User: The target is human MAGUK p55 subfamily member 5.

Target sequence: GPLGSGETVKIVRIEKARDIPLGATVRNEMDSVIISRIVKGGAAEKSGLLHEGDEVLEINGIEIRGKDVNEVFDLLSDMHGTLTFVLIPS

Starting minibinder: MKSLTLKMNESGDFFVNSDDTPWDEIVEVVERFISNIKKNGKPIKGEESPSYLIIIINEDDEEEVYYRKGTSVEDVLKALEKMLSLVKEQKE

Computed backbone of the complex, before any changes:
């Protein structure tokens, strides 16, 4: 069926140093959190692993769906080192 | 006029409450806040926040700047200048 059968889940790991911005912004679409912009010069751009339109399901084991993007930003602000993203690619 | 919120963490990541705000408008906002703080010193309202830096422009074009307790005006300016540099790079 259309639900779940055509979806691809991608797991990526991005190294984030404490003094380097991740450089990805997000937006809410209903309960989903979608990557909206990749900022030039940030860790996300350098990795090449995150793209506009990707849905973020989890970061470091924390469920992201259903969270407000301001809450997601605050979560990310406390994270450093290897960040593991679980994504649905756009 | 819709309100605009910019939020920044210590790493230099920033959040904009609207996905569709053009980079050049963000530059203008950040430049204005830098100028206002240099002219007036501290912002009048909202000096303390658990967040590192929050900038709000409300519907009446009133400006509010909130920053983490203990952050100096110099550190706020350094953060704004870092944000400005990043956003200007996006216009290329």

All structures and effects here are predictions, and none comes from a binding measurement.

What does F15M do in the binder?

Advisor: Phe15, on the binder's second strand, rests against the target's helical residues Val69 and Phe73. With methionine, the modelled interaction gets stronger, and this mutant becomes the baseline. Met15 keeps those contacts and adds Asn70, perhaps because a flexible hydrophobic chain fits the helix better than a rigid ring.

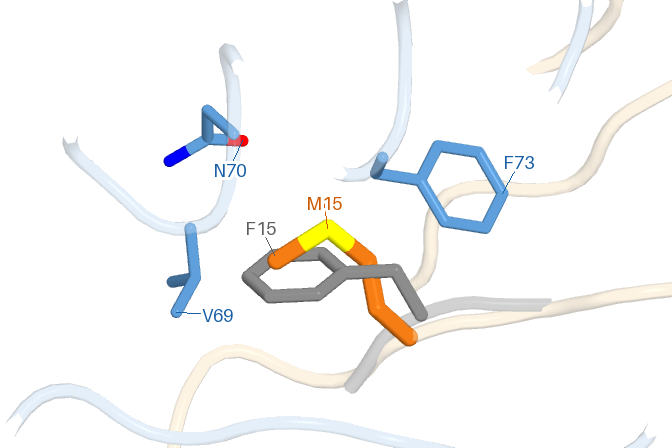
F15M beside target Val69, Asn70 and Phe73, with the old side chain gray, the new one orange and the target's residues blue. Each close-up shows one of several predicted models, with close polar atoms joined by dashes; only those that persist from model to model count as bonds in the text.

User: What about Q90Y, in the binder's second helix?

Advisor: Gln90 lies against the target's Val39 and Lys40 and hydrogen-bonds to the Lys40 backbone. Tyrosine is predicted to be strongly deleterious. The mutant cannot be placed reliably, but its ring may be unable to reproduce the amide's hydrogen bond.

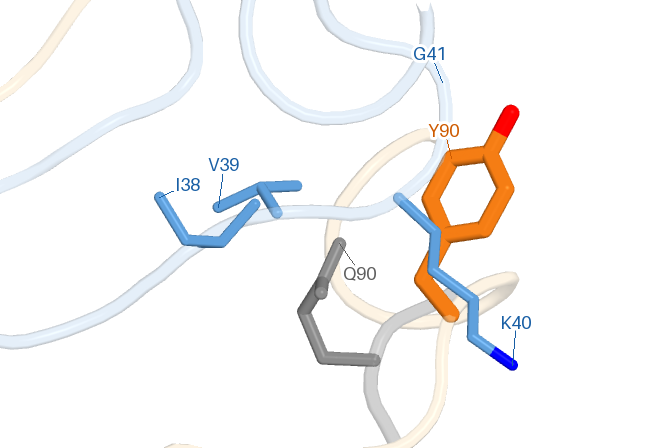
Q90Y with target Val39, Lys40 and Gly41.

User: And D19E, in a binder loop?

Advisor: Asp19 forms a salt bridge with target Arg27 and hydrogen-bonds to Ser36 and, through its backbone, Arg37. Predicted binding is essentially unchanged, so aspartate stays. Glu19 keeps only the backbone bond, while binder Leu86 gains contact with target Gly41. The salt bridge therefore seems dispensable here.

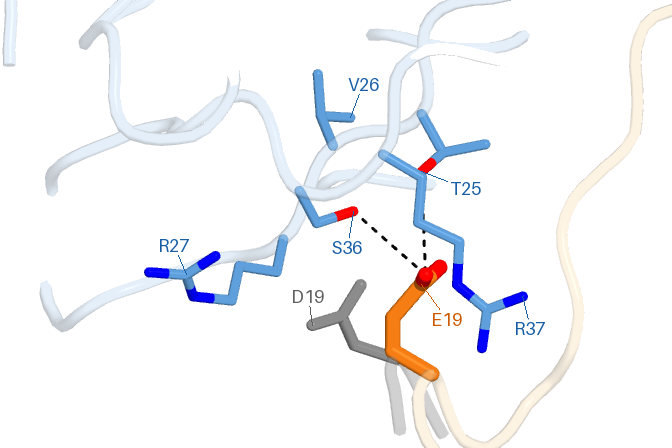
D19E with target Arg27, Ser36 and Arg37.

User: How does D13F fare on the second strand?

Advisor: Binder Asp13 touches the target's Pro21, Leu22 and Phe73 and hydrogen-bonds to the backbone of Leu22 and Gly23. Phenylalanine is expected to reduce affinity sharply. No dependable binding arrangement emerges. A carboxylate can accept hydrogen bonds from a loop's backbone amides, which a phenyl ring would probably leave unsatisfied.

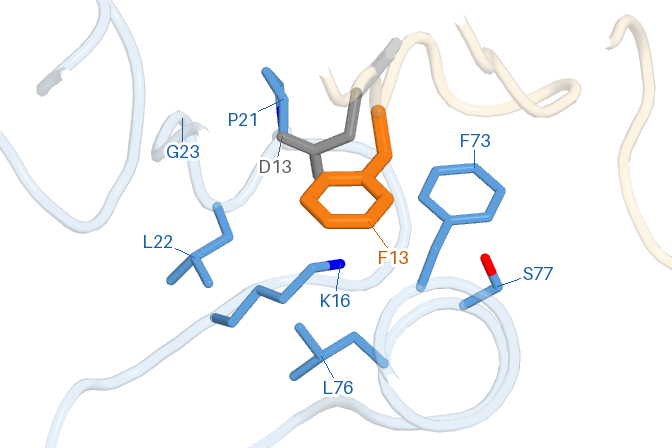
D13F with target Pro21, Leu22, Gly23 and Phe73.

User: Suppose the binder takes K7L and S51T together.

Advisor: Lys7, on the first strand, touches target Phe73 and pairs with Asp74, which the loop residue Ser51 only grazes. The combination is predicted to be neutral and is not kept. Leu7 contacts Asn70 and Phe73, while Thr51 meets Phe73 and hydrogen-bonds to Asp74. These gains may simply balance the losses, including the Lys7 salt bridge and binder Ser11's hydrogen bonds to target Lys16 and Arg18.

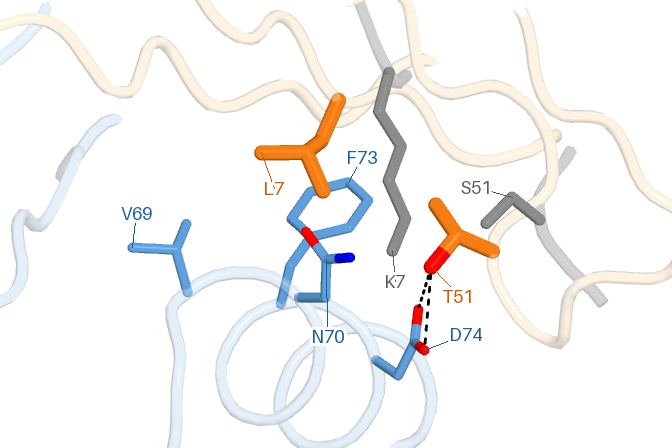
K7L and S51T with target Asn70, Phe73 and Asp74.

User: What if P50K joins K7L and S51T?

Advisor: Binder Pro50 has no steady target contact, while Lys7 and Ser51 sit by Asp74 as before. This mutant outperforms the baseline in silico, and all three substitutions carry forward. Leu7 now reaches target Val69 too, Thr51 again bonds to Asp74, and Lys50 just brushes that aspartate. Since the pair alone is neutral, P50K makes the difference in this combination, possibly by restoring positive charge near Asp74 or relaxing the loop.

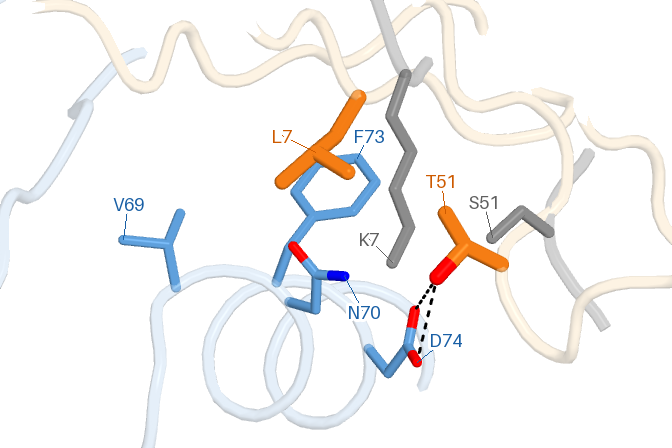
K7L and S51T with target Val69, Asn70, Phe73 and Asp74.

User: What happens with Q90V?

Advisor: Binder Gln90 still holds the target's Val39 and Lys40, including the backbone hydrogen bond. The modelled interaction gets much weaker with valine, and its geometry is uncertain. A small side chain now joins a large one in faring poorly, suggesting that glutamine's reach and amide matter more than size alone.

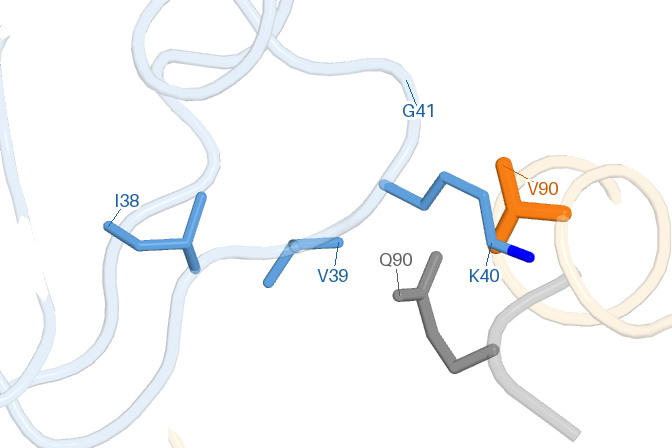
Q90V, laid onto the earlier design's pose, with target Val39 and Lys40.

User: How about N9I, F14L and L86I?

Advisor: Binder Asn9 touches target Phe73 and hydrogen-bonds to Ser77, Phe14 contacts Val39, and Leu86 contacts Pro21. Predicted binding is greatly reduced, with no trustworthy model of the complex. Isoleucine cannot make Asn9's side-chain hydrogen bond, and the other changes reshape hydrophobic contacts, but no single substitution can be blamed.

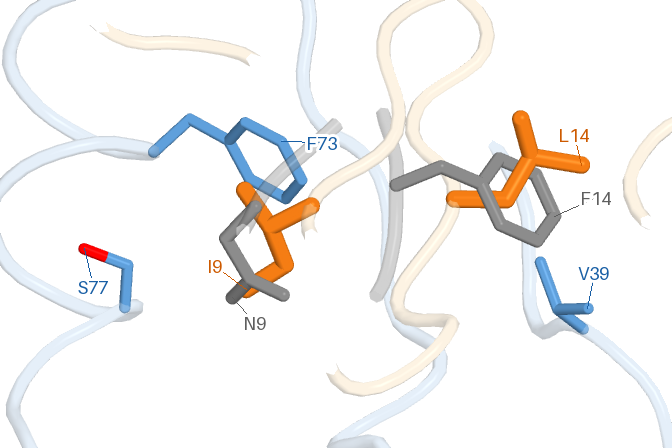
N9I and F14L with target Val39, Phe73 and Ser77.

User: What do S11D and E89L do?

Advisor: Both binder positions are peripheral: Ser11 skims target Arg18 from a loop, and Glu89 skims Lys40 and Gly41 from the second helix. The pair is expected to enhance affinity and enters the baseline. Asp11 and Leu89 remain only marginally in touch with Arg18 and Lys40, respectively, so the contacts do not explain the gain.

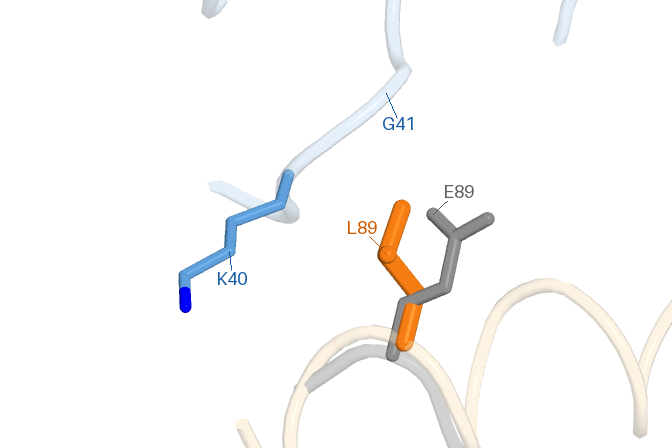
E89L with target Lys40 and Gly41.

User: And N17I with I54K and I55V?

Advisor: Binder Asn17 lies against target Val69. On the third strand, Ile54 hardly reaches Asn70, and Ile55 has no lasting target contact. The mutant underperforms badly in silico. Ile17 keeps Val69, Lys54 hydrogen-bonds to Asn70, and Val55 stays off the target, while binder Asp13 loses Pro21. Changing the third strand might disturb the binder's fold, though the cause is unresolved.

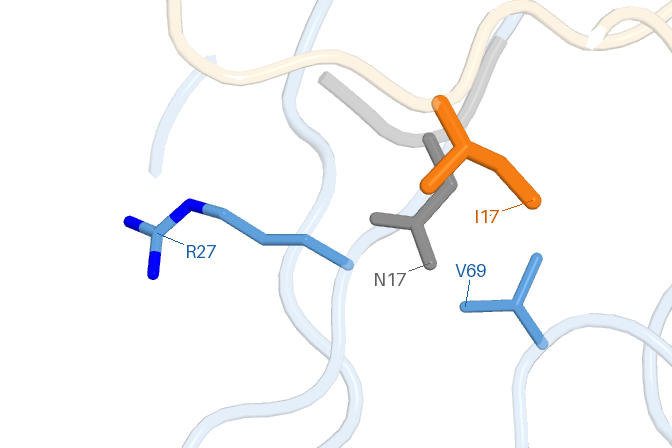
N17I with target Arg27 and Val69.

User: Next, what about L7I, V16N and D19Q?

Advisor: Binder Leu7 covers target Val69, Asn70 and Phe73, Val16 makes a backbone hydrogen bond to Thr25, and Asp19 pairs with Arg27. Together the substitutions are predicted to be highly deleterious. Ile7 loses Val69, Asn16 loses the Thr25 bond, and Gln19 trades the salt bridge for contact with Ser36 and a backbone bond to Arg37. Since D19E gives up that bridge harmlessly, the other losses seem likelier causes.

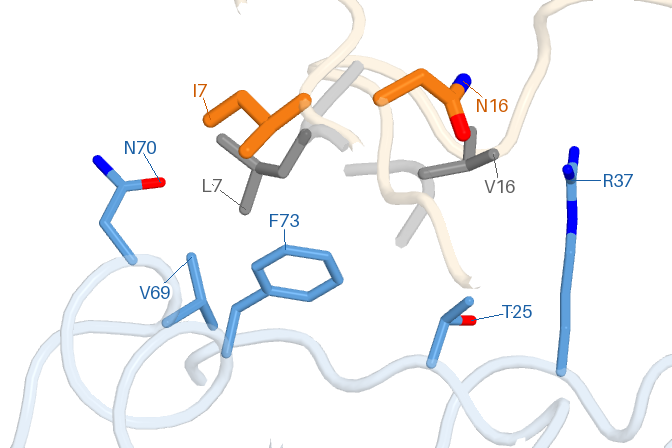
L7I and V16N with target Thr25, Arg37, Val69, Asn70 and Phe73.

User: What does V16L do alone?

Advisor: Binder Val16 is backbone-bonded to Thr25 on a target strand. With leucine, predicted binding is reduced, so valine stays. Leu16 leans on target Arg37, and the Thr25 bond disappears. Valine's beta-branched side chain favors an extended backbone, which may help the strands pair.

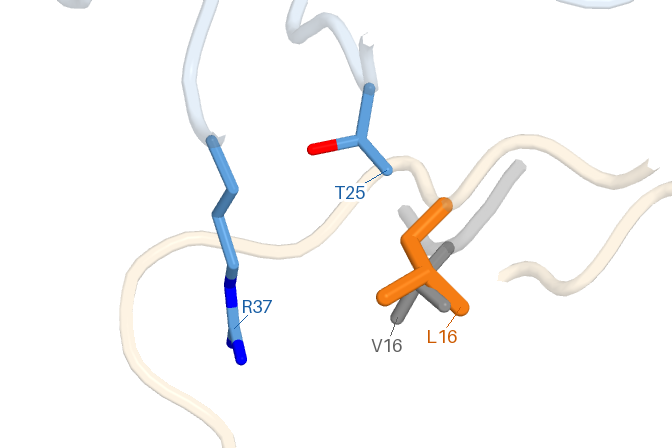
V16L with target Thr25 and Arg37.

User: And P43E?

Advisor: Pro43 sits in a binder loop with no steady target contact. The substitution is predicted to be neutral and is not adopted. Glu43 also stays clear of the target, which probably explains this, although binder Asp11 gains a salt bridge with target Arg18.

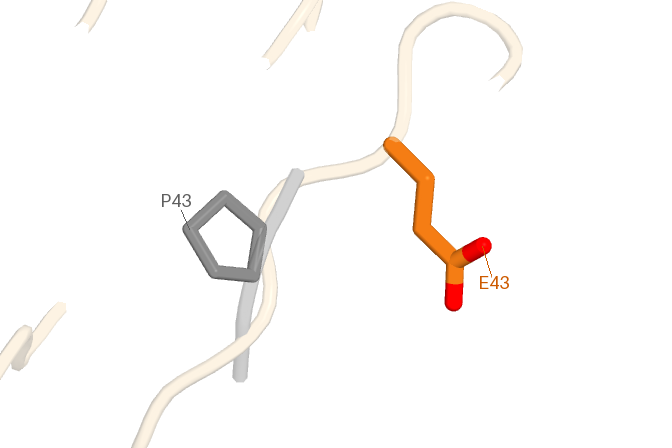
P43E, with the old binder laid onto the new pose and no target residue close enough to draw.

User: What if V16L comes with M8V?

Advisor: Binder Met8 only brushes target Phe73, and Val16 has its bond to Thr25. Predicted binding is about unchanged, and the baseline stands. Val8 remains marginal, Leu16 again loses the bond, and Asp11 replaces Asp13 as the binder's partner for target Lys16. M8V apparently offsets leucine's cost, so the Thr25 bond looks helpful without being essential.

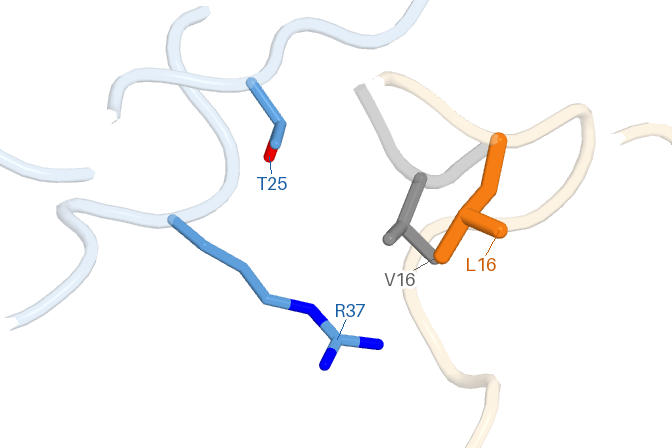
V16L in the mutant also carrying M8V, with target Thr25 and Arg37.

User: How does V16L fare with W23Q and Q90W?

Advisor: Besides Val16's bond to target Thr25, this involves binder Trp23, lying on Arg37 and Val39 from the first helix, and Gln90, at Val39 and Lys40. The modelled interaction gets far weaker. Leu16 touches Arg37, Gln23 leaves the target, and Trp90 contacts Arg37 and Val39 without the Lys40 bond. The drop exceeds that of V16L alone, so removing Trp23, Gln90 or both likely adds to it.

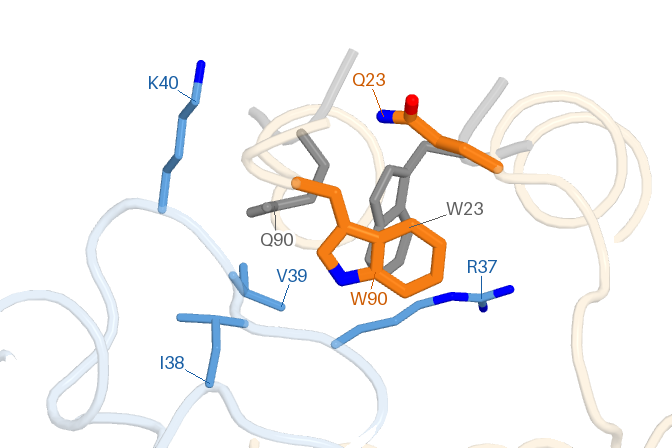
Q90W and W23Q with target Arg37, Val39 and Lys40.

User: What about F14M, M15V and S18N?

Advisor: Binder Phe14 touches target Val39, Met15 now spans Thr25, Val26 and Phe73, and Ser18 has a backbone hydrogen bond to Arg37. The combination is expected to reduce affinity severely. Met14 loses Val39, Val15 contacts only Val69 and Phe73, and Asn18 disengages. The binder appears to lose its hold on the target's strands, though the individual effects cannot be separated.

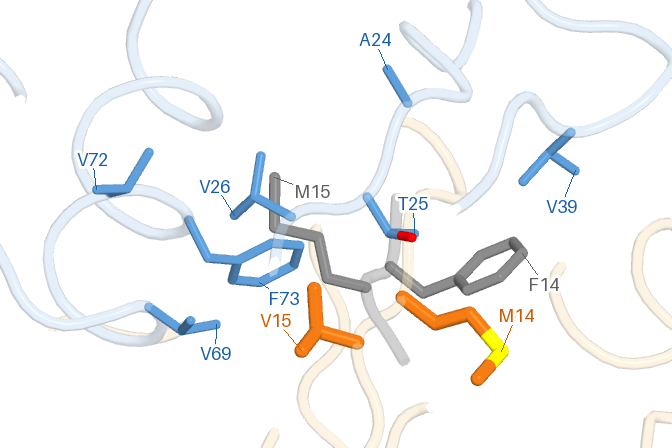
M15V and F14M with target Thr25, Val26, Val39, Val69 and Phe73.

User: Which design comes out best, and what does this target want?

Advisor: The best carries K7L, S11D, F15M, P50K, S51T and E89L. Its interface is modelled with confidence, and it far outperforms the start in silico.

Final sequence: MKSLTLLMNEDGDFMVNSDDTPWDEIVEVVERFISNIKKNGKPIKGEESKTYLIIIINEDDEEEVYYRKGTSVEDVLKALEKMLSLVKLQKE

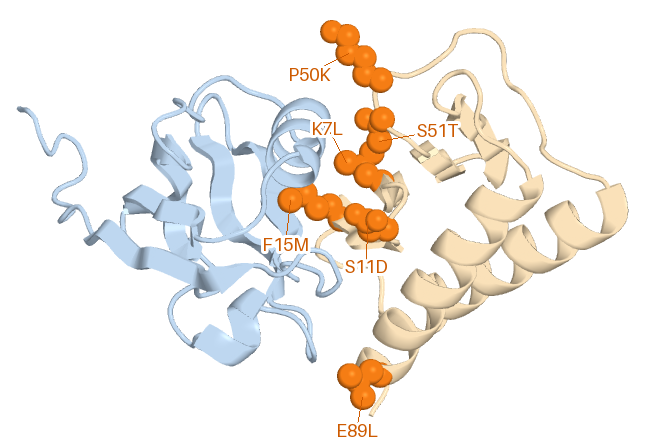
The whole final complex, with the target pale blue, the binder pale orange and the side chains that differ from the start as orange spheres.

The predictions favor a binder strand lying between the target's strand at Thr25 and its helix at Phe73. Flexible, hydrophobic Met15 bridges the two, and Val16 supports backbone pairing. Along the helix, they favor binder Leu7 and Thr51 together with Lys50, covering Phe73 and keeping a polar partner for Asp74.

The clearest preferences are for binder Asp13, a small acid by the target's Lys16 and Pro21, and Gln90, an amide that reaches the Lys40 backbone. Binder Asn9 at Ser77 and the hydrophobic Phe14, Trp23 and Leu86 around Val39 also look worth keeping, although that evidence comes from combined substitutions. Binder positions 19 and 43 tolerate glutamate.

The predictions argue against phenylalanine at binder position 13, aromatic or short hydrophobic residues at 90, and changes that loosen the second strand's backbone pairing with the target.